The target is DNA-directed RNA polymerase subunit Rpo4 from a Micrarchaeota archaeon.

Target sequence: MQAISEKPVTLAEVTELLKKRQKEQRDGAPLSYEQQNTLDYAEKFAHVSVKDAAALRKKLEALGVLNEKQIVKLIDVLPSKEEDAKTILFQGGFSVEAEQLKQVVVLCKEYR

Starting binder: SSDELDKILTKLRISISDISVRPYKNGDGGDDGEPIEVVPESPEALPAIRLVLELEEERERERRRQ

This is the structural model for those sequences.
Amino acid sequence: MQAISEKPVTLAEVTELLKKRQKEQRDGAPLSYEQQNTLDYAEKFAHVSVKDAAALRKKLEALGVLNEKQIVKLIDVLPSKEEDAKTILFQGGFSVEAEQLKQVVVLCKEYR
Amino acid sequence: SSDELDKILTKLRISISDISVRPYKNGDGGDDGEPIEVVPESPEALPAIRLVLELEEERERERRRQ
Repeated sequence: MQAISEKPVTLAEVTELLKKRQKEQRDGAPLSYEQQNTLDYAEKFAHVSVKDAAALRKKLEALGVLNEKQIVKLIDVLPSKEEDAKTILFQGGFSVEAEQLKQVVVLCKEYR
Repeated sequence: SSDELDKILTKLRISISDISVRPYKNGDGGDDGEPIEVVPESPEALPAIRLVLELEEERERERRRQ
């Protein structure tokens, strides 16, 4: 199901969406300053393809303990250290048990 | 050191707010062909994004010198 009004997206999705808009805007307005900086960021730091991001999303969702914002951030950062993964989870409101935290890091490392 | 810069870049990237898709609903742009915008959820993300980009560019320049 689609989010109601705002939906977090991975950097891989950002790149795809903004490049498509850029390509279509030959006759329209260019990307805004904010959008251009967002695209530059996404291109530099999207570590995975849209396909791999979707695969990792399904694996993270299967753990059953993460919310959508946590999952997107994990995909975008691909933390290799438990401390970084834990920081990401707390940004999303809560963390998980130590075993599950290790599983999160293992999954992210598979896609580094 | 480069290891410390990697840690700083990671922490900064973690701190950057989520990027979200949302519809153009307030009428500010009036763009018929742009029903969706892709932007950071927080305006504070833009300075952080700029800082991360500058640090990465500086690291790339330093690597080229070596």

All structures and binding effects here were predicted by computation, not measured.

The first variant was I14L, in the binder's first helix. I14 lay against target V77, D84, T87 and I88 and made backbone hydrogen bonds to K73 and Q91. The predicted effect was strongly negative, so the starting design remained the running best. No reliable bound pose emerged. Since leucine is similarly hydrophobic, this pocket probably cares about shape and prefers isoleucine's branch next to the backbone.

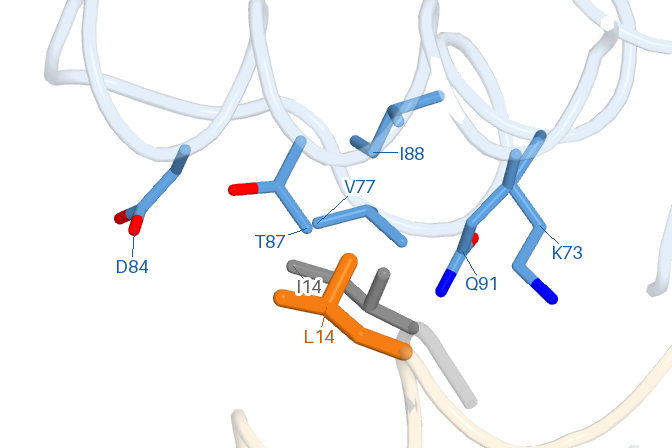
I14L with target K73, V77, D84, T87, I88 and Q91, showing the old side chain in gray, the new one in orange and target residues in blue. Only one of the repeated predictions is pictured each time, with dashes for its possible hydrogen bonds; only those that persist from model to model count as bonds in the text.

S17Y/E41R/E60W changed two loop positions and the second helix. S17 grazed target K73, E41 formed a salt bridge with target K69 while sitting near E6, and E60 paired with target K44. The predicted effect was strongly negative, and the binder could not be placed confidently. Putting arginine beside K69 may have caused repulsion, though either new aromatic could also be responsible.

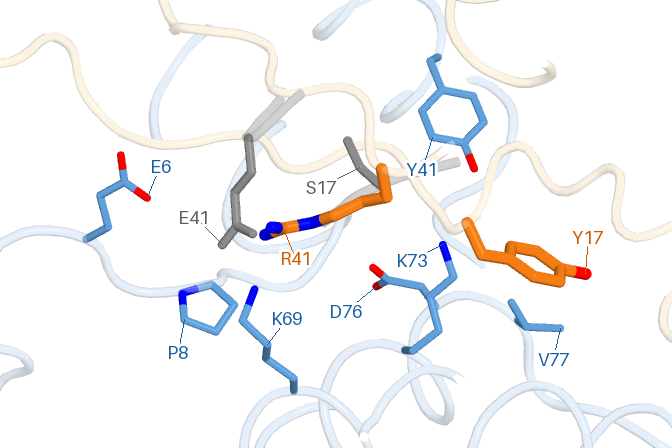
E41R and S17Y overlaid on the earlier pose, with target E6, K69, K73 and D76.

R50Q replaced a second-helix arginine that hydrogen bonded to target N37. Its predicted effect was positive, making this the running best. Q50 bonded to target Y33 instead, while binder T10 gained packing against target D84 and binder E56 lost its packing against K44. A shorter, neutral side chain may suit this spot, but the contacts offered no clear explanation.

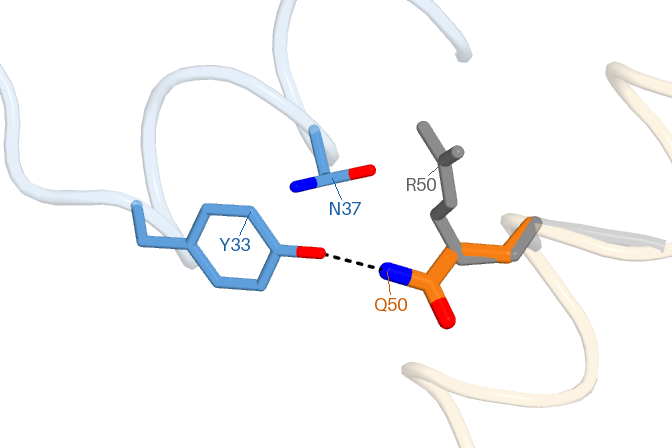
R50Q beside target Y33 and N37.

In K11R/L53S, the first-helix lysine had formed salt bridges with target E83 and D84, and the second-helix leucine had rested on target D40, Y41 and K44. The pair had a strongly negative predicted effect and gave no dependable pose. Arginine keeps the charge, so the likelier cause was serine, which leaves little to cover Y41.

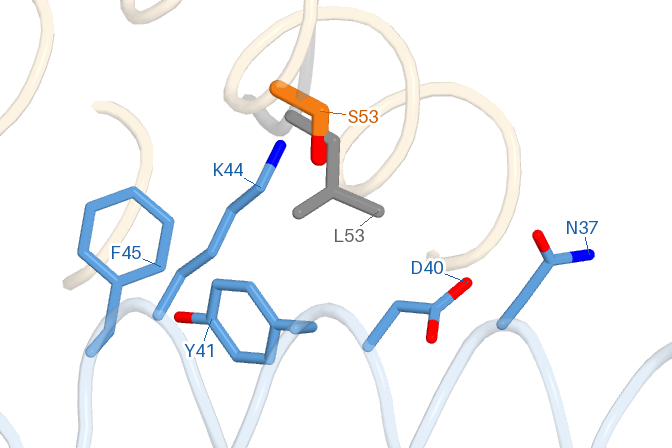
L53S with target N37, D40, Y41, K44 and F45.

P40M/L53R changed that same leucine along with a loop proline that touched target E34. The predicted effect was again strongly negative, with no convincing complex. Arginine could in principle pair with target D40, but it would also bring charge close to K44 and the Y41 ring. Losing the proline may have loosened the loop as well.

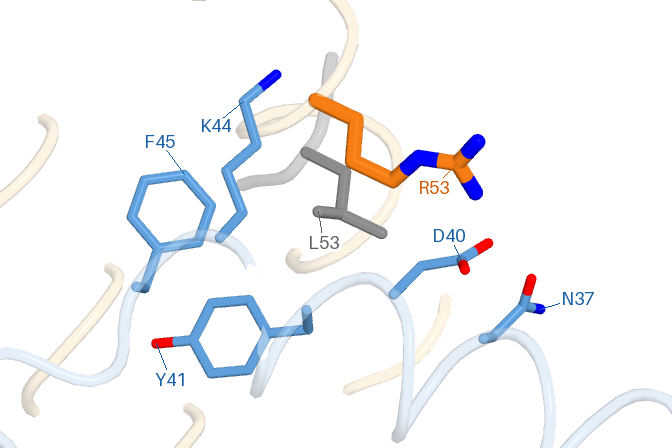
L53R with target N37, D40, Y41, K44 and F45.

Next came I19T/E41D/E56M. Loop residue I19 paired its backbone with target V9 and nestled against V14, T38 and Y41. Binder E41 bridged to target K69, and E56, in the second helix, leaned on target F45. Together the swaps had a strongly negative predicted effect, leaving the pose uncertain. A smaller, polar threonine in a largely hydrophobic site is a plausible cause, although it was not tested alone.

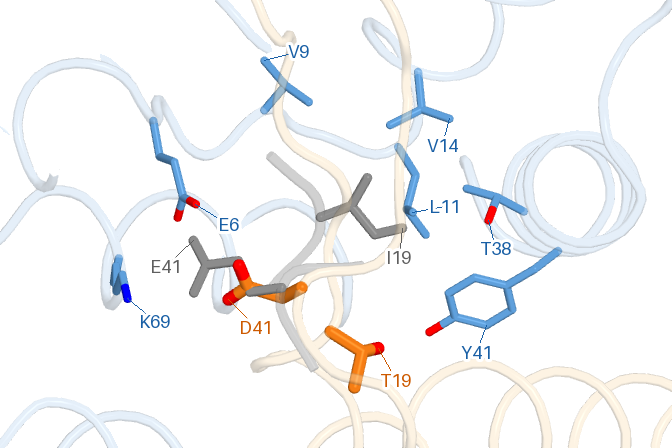
I19T and E41D overlaid on the earlier pose, with target V9, V14, T38, Y41 and K69.

R22W/V52K altered a first-strand arginine that packed and formed a salt bridge with target E6, plus a second-helix valine seated on target Y41 and F45. The predicted effect was strongly negative, and no trustworthy pose was found. Removing the ion pair and pushing a charge into an aromatic patch could both have been costly.

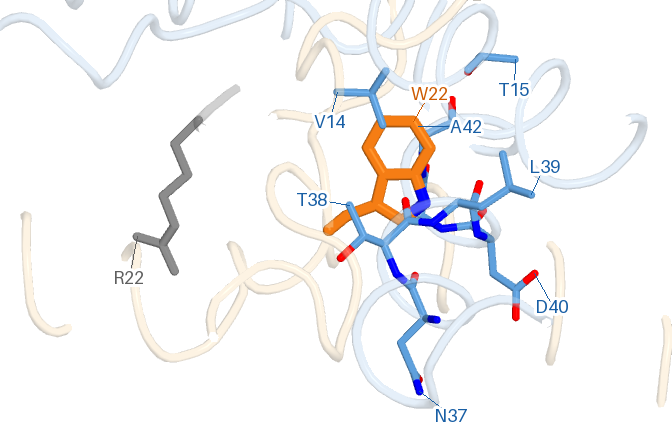
R22W overlaid on the earlier pose, with target V14, T15, N37, T38, D40 and Y41.

I14L was then tried with R50Q in place. Here I14 touched target V77, D84 and I88 and retained its backbone bonds to K73 and Q91. As before, the predicted effect was strongly negative and the binder had no reliable placement. The repeat supports the idea that this site distinguishes side chains of equal size by their branching.

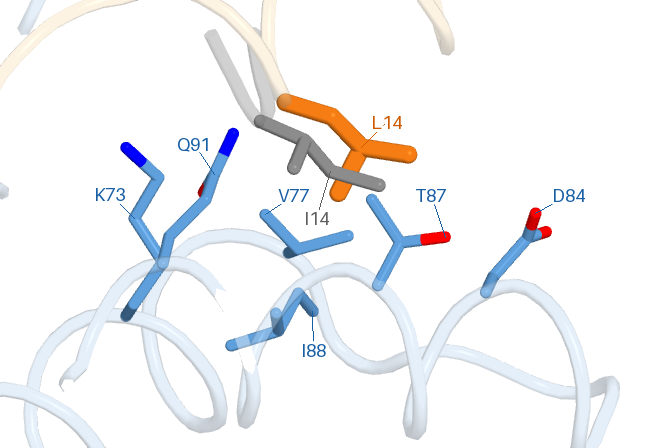
I14L among target K73, V77, D84, T87, I88 and Q91.

R13K/R22N replaced two arginines. R13, in the first helix, lay on target F45 and hydrogen bonded to the backbone of D76, while R22 paired with target E6. This variant's predicted effect was strongly negative, without a credible pose. Lysine lacks arginine's flat, hydrogen-bonding head, and asparagine cannot form a salt bridge, so either swap might explain it.

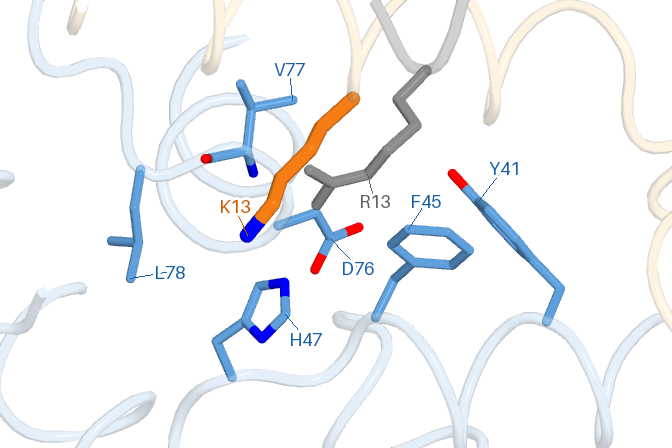
R13K overlaid on the earlier pose, with target Y41, F45, H47 and D76.

P23E/I36W put one swap in each binder strand. P23 only brushed target S5, and I36 made a backbone hydrogen bond to target R21. The predicted effect was positive, and both swaps joined the running best. E23 formed backbone-to-backbone bonds with target I4 and S5 and also hydrogen bonded to S5. W36 kept the bond to R21 and added packing against target L17 and R21. Proline has no backbone NH, so replacing it probably let the strand pairing extend, while tryptophan covered more surface. Their separate contributions are unknown.

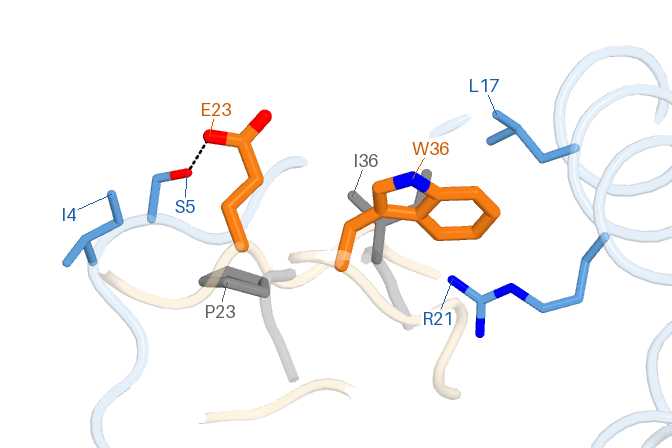
I36W and P23E with target I4, S5, L17 and R21.

D28E lengthened a loop residue that scarcely reached target M1. The predicted effect was about neutral, and the swap was not kept. Glutamate made the same marginal contact, suggesting that extra reach offers little at this edge of the interface.

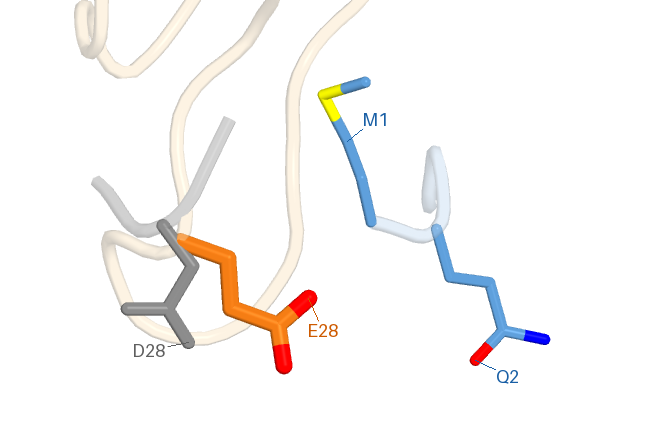
D28E near target M1 and Q2.

Q50Y/E60A changed the second helix, where Q50 now only skimmed target Y33 and N37 and E60 still paired with target K44. The predicted effect was negative, so the running best stood. Y50 packed against Y33 and N37, but A60 had no steady contact. The lost salt bridge may have outweighed the added packing, or the tyrosine may itself have fitted poorly.

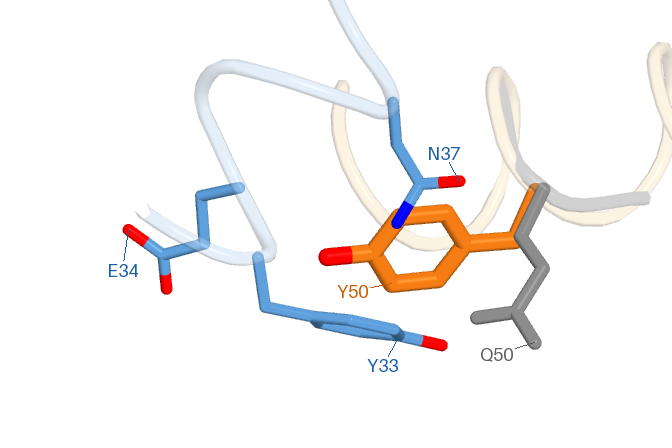
Q50Y with target Y33, E34 and N37.

V21T/E60P changed the same glutamate and a first-strand valine, which paired its backbone with target K7 and rested against V9. The predicted effect came out strongly negative. T21 kept the pairing and added a hydrogen bond to that lysine's backbone, but lost the packing on V9. P60 gave up the salt bridge to target K44. Proline could have disturbed the helix, and a hydroxyl may have been a poor trade for valine's methyl.

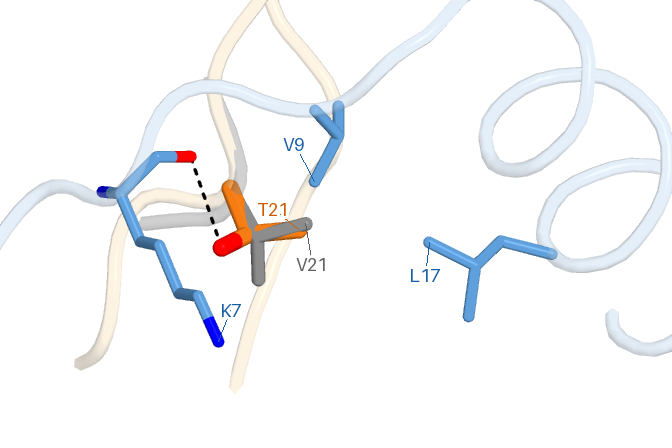
V21T with target K7, V9 and L17.

V21E/V52S replaced two binder valines, one against target V9 and the other against target Y41 and F45. Their combined predicted effect was strongly negative, and the complex could not be modelled with confidence. Both swaps put polar groups on hydrophobic surfaces, which probably made those surfaces less favorable to bury.

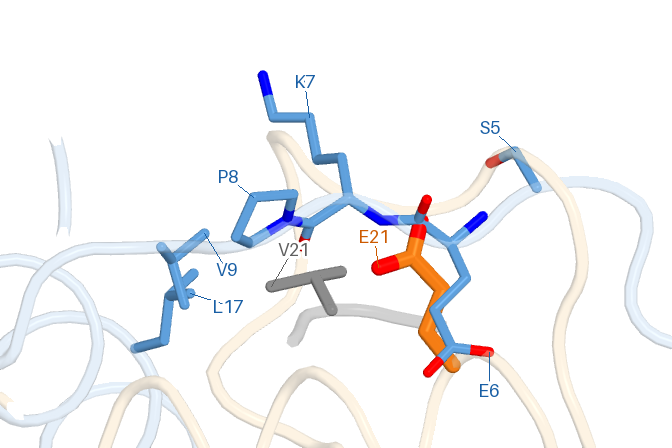
V21E overlaid on the earlier pose, with target K7, P8, V9 and L17.

I14V/S20A/L53M spanned both helices and the first strand. I14 contacted target V77, D84 and I88, with a backbone bond to Q91. S20 touched target E6, and L53 lay on target D40 and Y41. The predicted effect was negative, and none of the swaps was kept. Binder V14 packed against target V77, T87 and I88, A20 still touched E6, and M53 extended its reach to target K44 and F45. However, the Q91 bond and the salt bridge from binder K11 to target D84 disappeared. Valine may have preserved the useful branching while underfilling the pocket, though the other swaps cloud that reading.

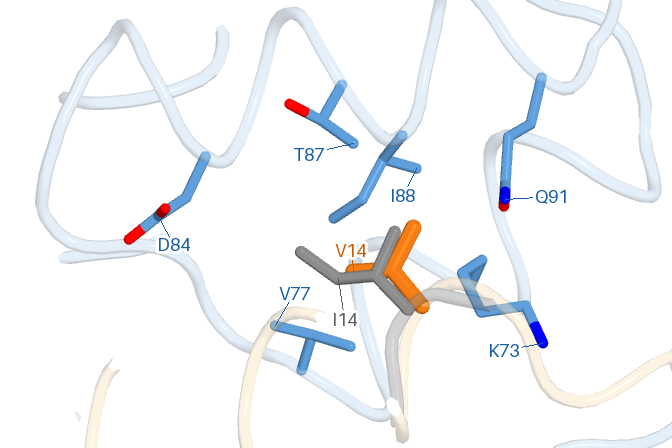
I14V with target K73, V77, D84, T87, I88 and Q91.

I19L/L46F changed the loop isoleucine lying against target V14, T38 and Y41, and a second-helix leucine touching target E34. With a positive predicted effect, this became the running best. L19 kept its backbone pairing with target V9 and its packing on V14 and T38, while F46 still touched target E34. Elsewhere, binder E34 gained a salt bridge to target R21, and binder V38 a backbone bond to target Q35. Neither swapped residue gained a partner, so the benefit may have come from a small reseating of the binder.

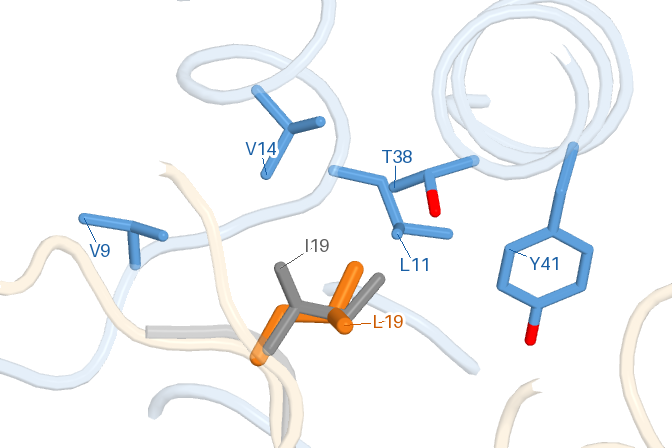
I19L with target V9, L11, V14, T38 and Y41.

L9I/I16L/D18P covered the first helix and the loop after it. L9 had no steady target contact, I16 touched target Y41 and made a backbone bond to K73, and D18 formed salt bridges with target K69 and K73. The predicted effect was positive, and all three swaps were carried forward. I9 reached target F45, L16 stayed on Y41 without the K73 bond, and P18 packed against target P8, K69, V72 and K73. Binder S17 gained hydrogen bonds to target K73 and D76, although binder R13 and I14 lost some contacts. Proline may have held the loop in a shape that compensated for the lost salt bridges, but no swap was isolated.

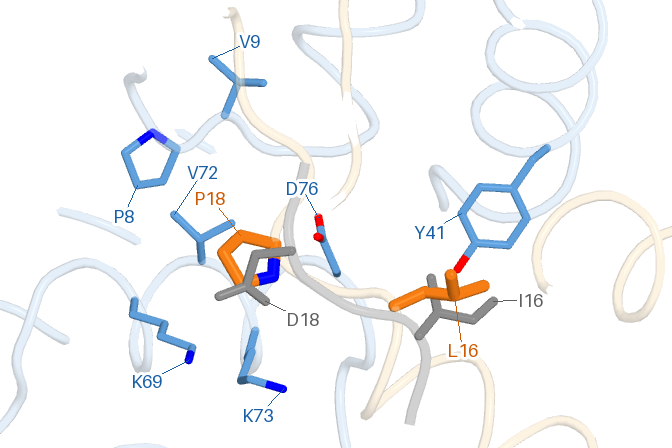
D18P and I16L with target P8, Y41, K69, V72, K73 and D76.

V52Q changed only the second-helix valine on target Y41 and F45. The predicted effect was strongly negative, and the valine stayed. Q52 still touched both rings, but contacts shifted along the first helix, where binder I9 lost target F45 and I14 exchanged some partners. Burying a polar amide on the aromatic patch was the likely cost, consistent with the earlier variants carrying lysine or serine here.

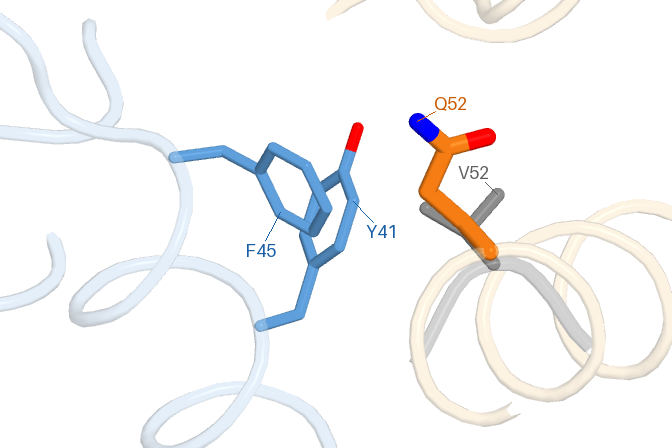
V52Q against target Y41 and F45.

The best design overall carried L9I/I16L/D18P/I19L/P23E/I36W/L46F/R50Q. Relative to the start, the predicted effect was strongly positive, and its interface was modelled with confidence.

Final binder: SSDELDKIITKLRISLSPLSVREYKNGDGGDDGEPWEVVPESPEAFPAIQLVLELEEERERERRRQ

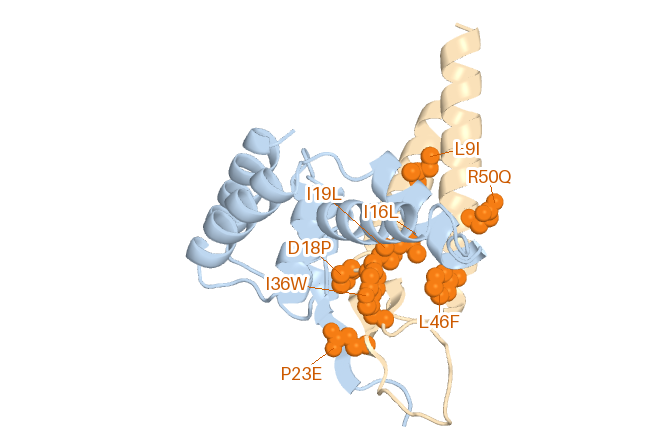
The final complex, with the target in pale blue, the binder in pale orange and side chains that differ from the start as orange spheres.

For this target, the predictions favor nonpolar cover over Y41 and F45, supplied by binder I9, L16, L19, I49, V52 and L53, with R13 and E56 lying alongside. The clearest preferences, both from single swaps, are for valine over a polar residue at binder position 52 and for isoleucine over leucine at 14, facing target V77 and I88.

They also favor backbone pairing with the target's I4 to V9 stretch, using hydrophobic residues at binder positions 19 and 21 and a residue with a free backbone NH at 23. Glutamine was preferred to arginine at 50. Proline at 18, phenylalanine at 46 and tryptophan at 36, the last facing target L17 and R21, were favored as parts of combinations.

On the less direct evidence of combined swaps, the predictions favor keeping binder R13 and the salt bridges from R22, E41 and E60 to target E6, K69 and K44, respectively. They likewise favor avoiding proline at binder position 60 in the second helix, and polar or charged side chains at 19, 21 and 53.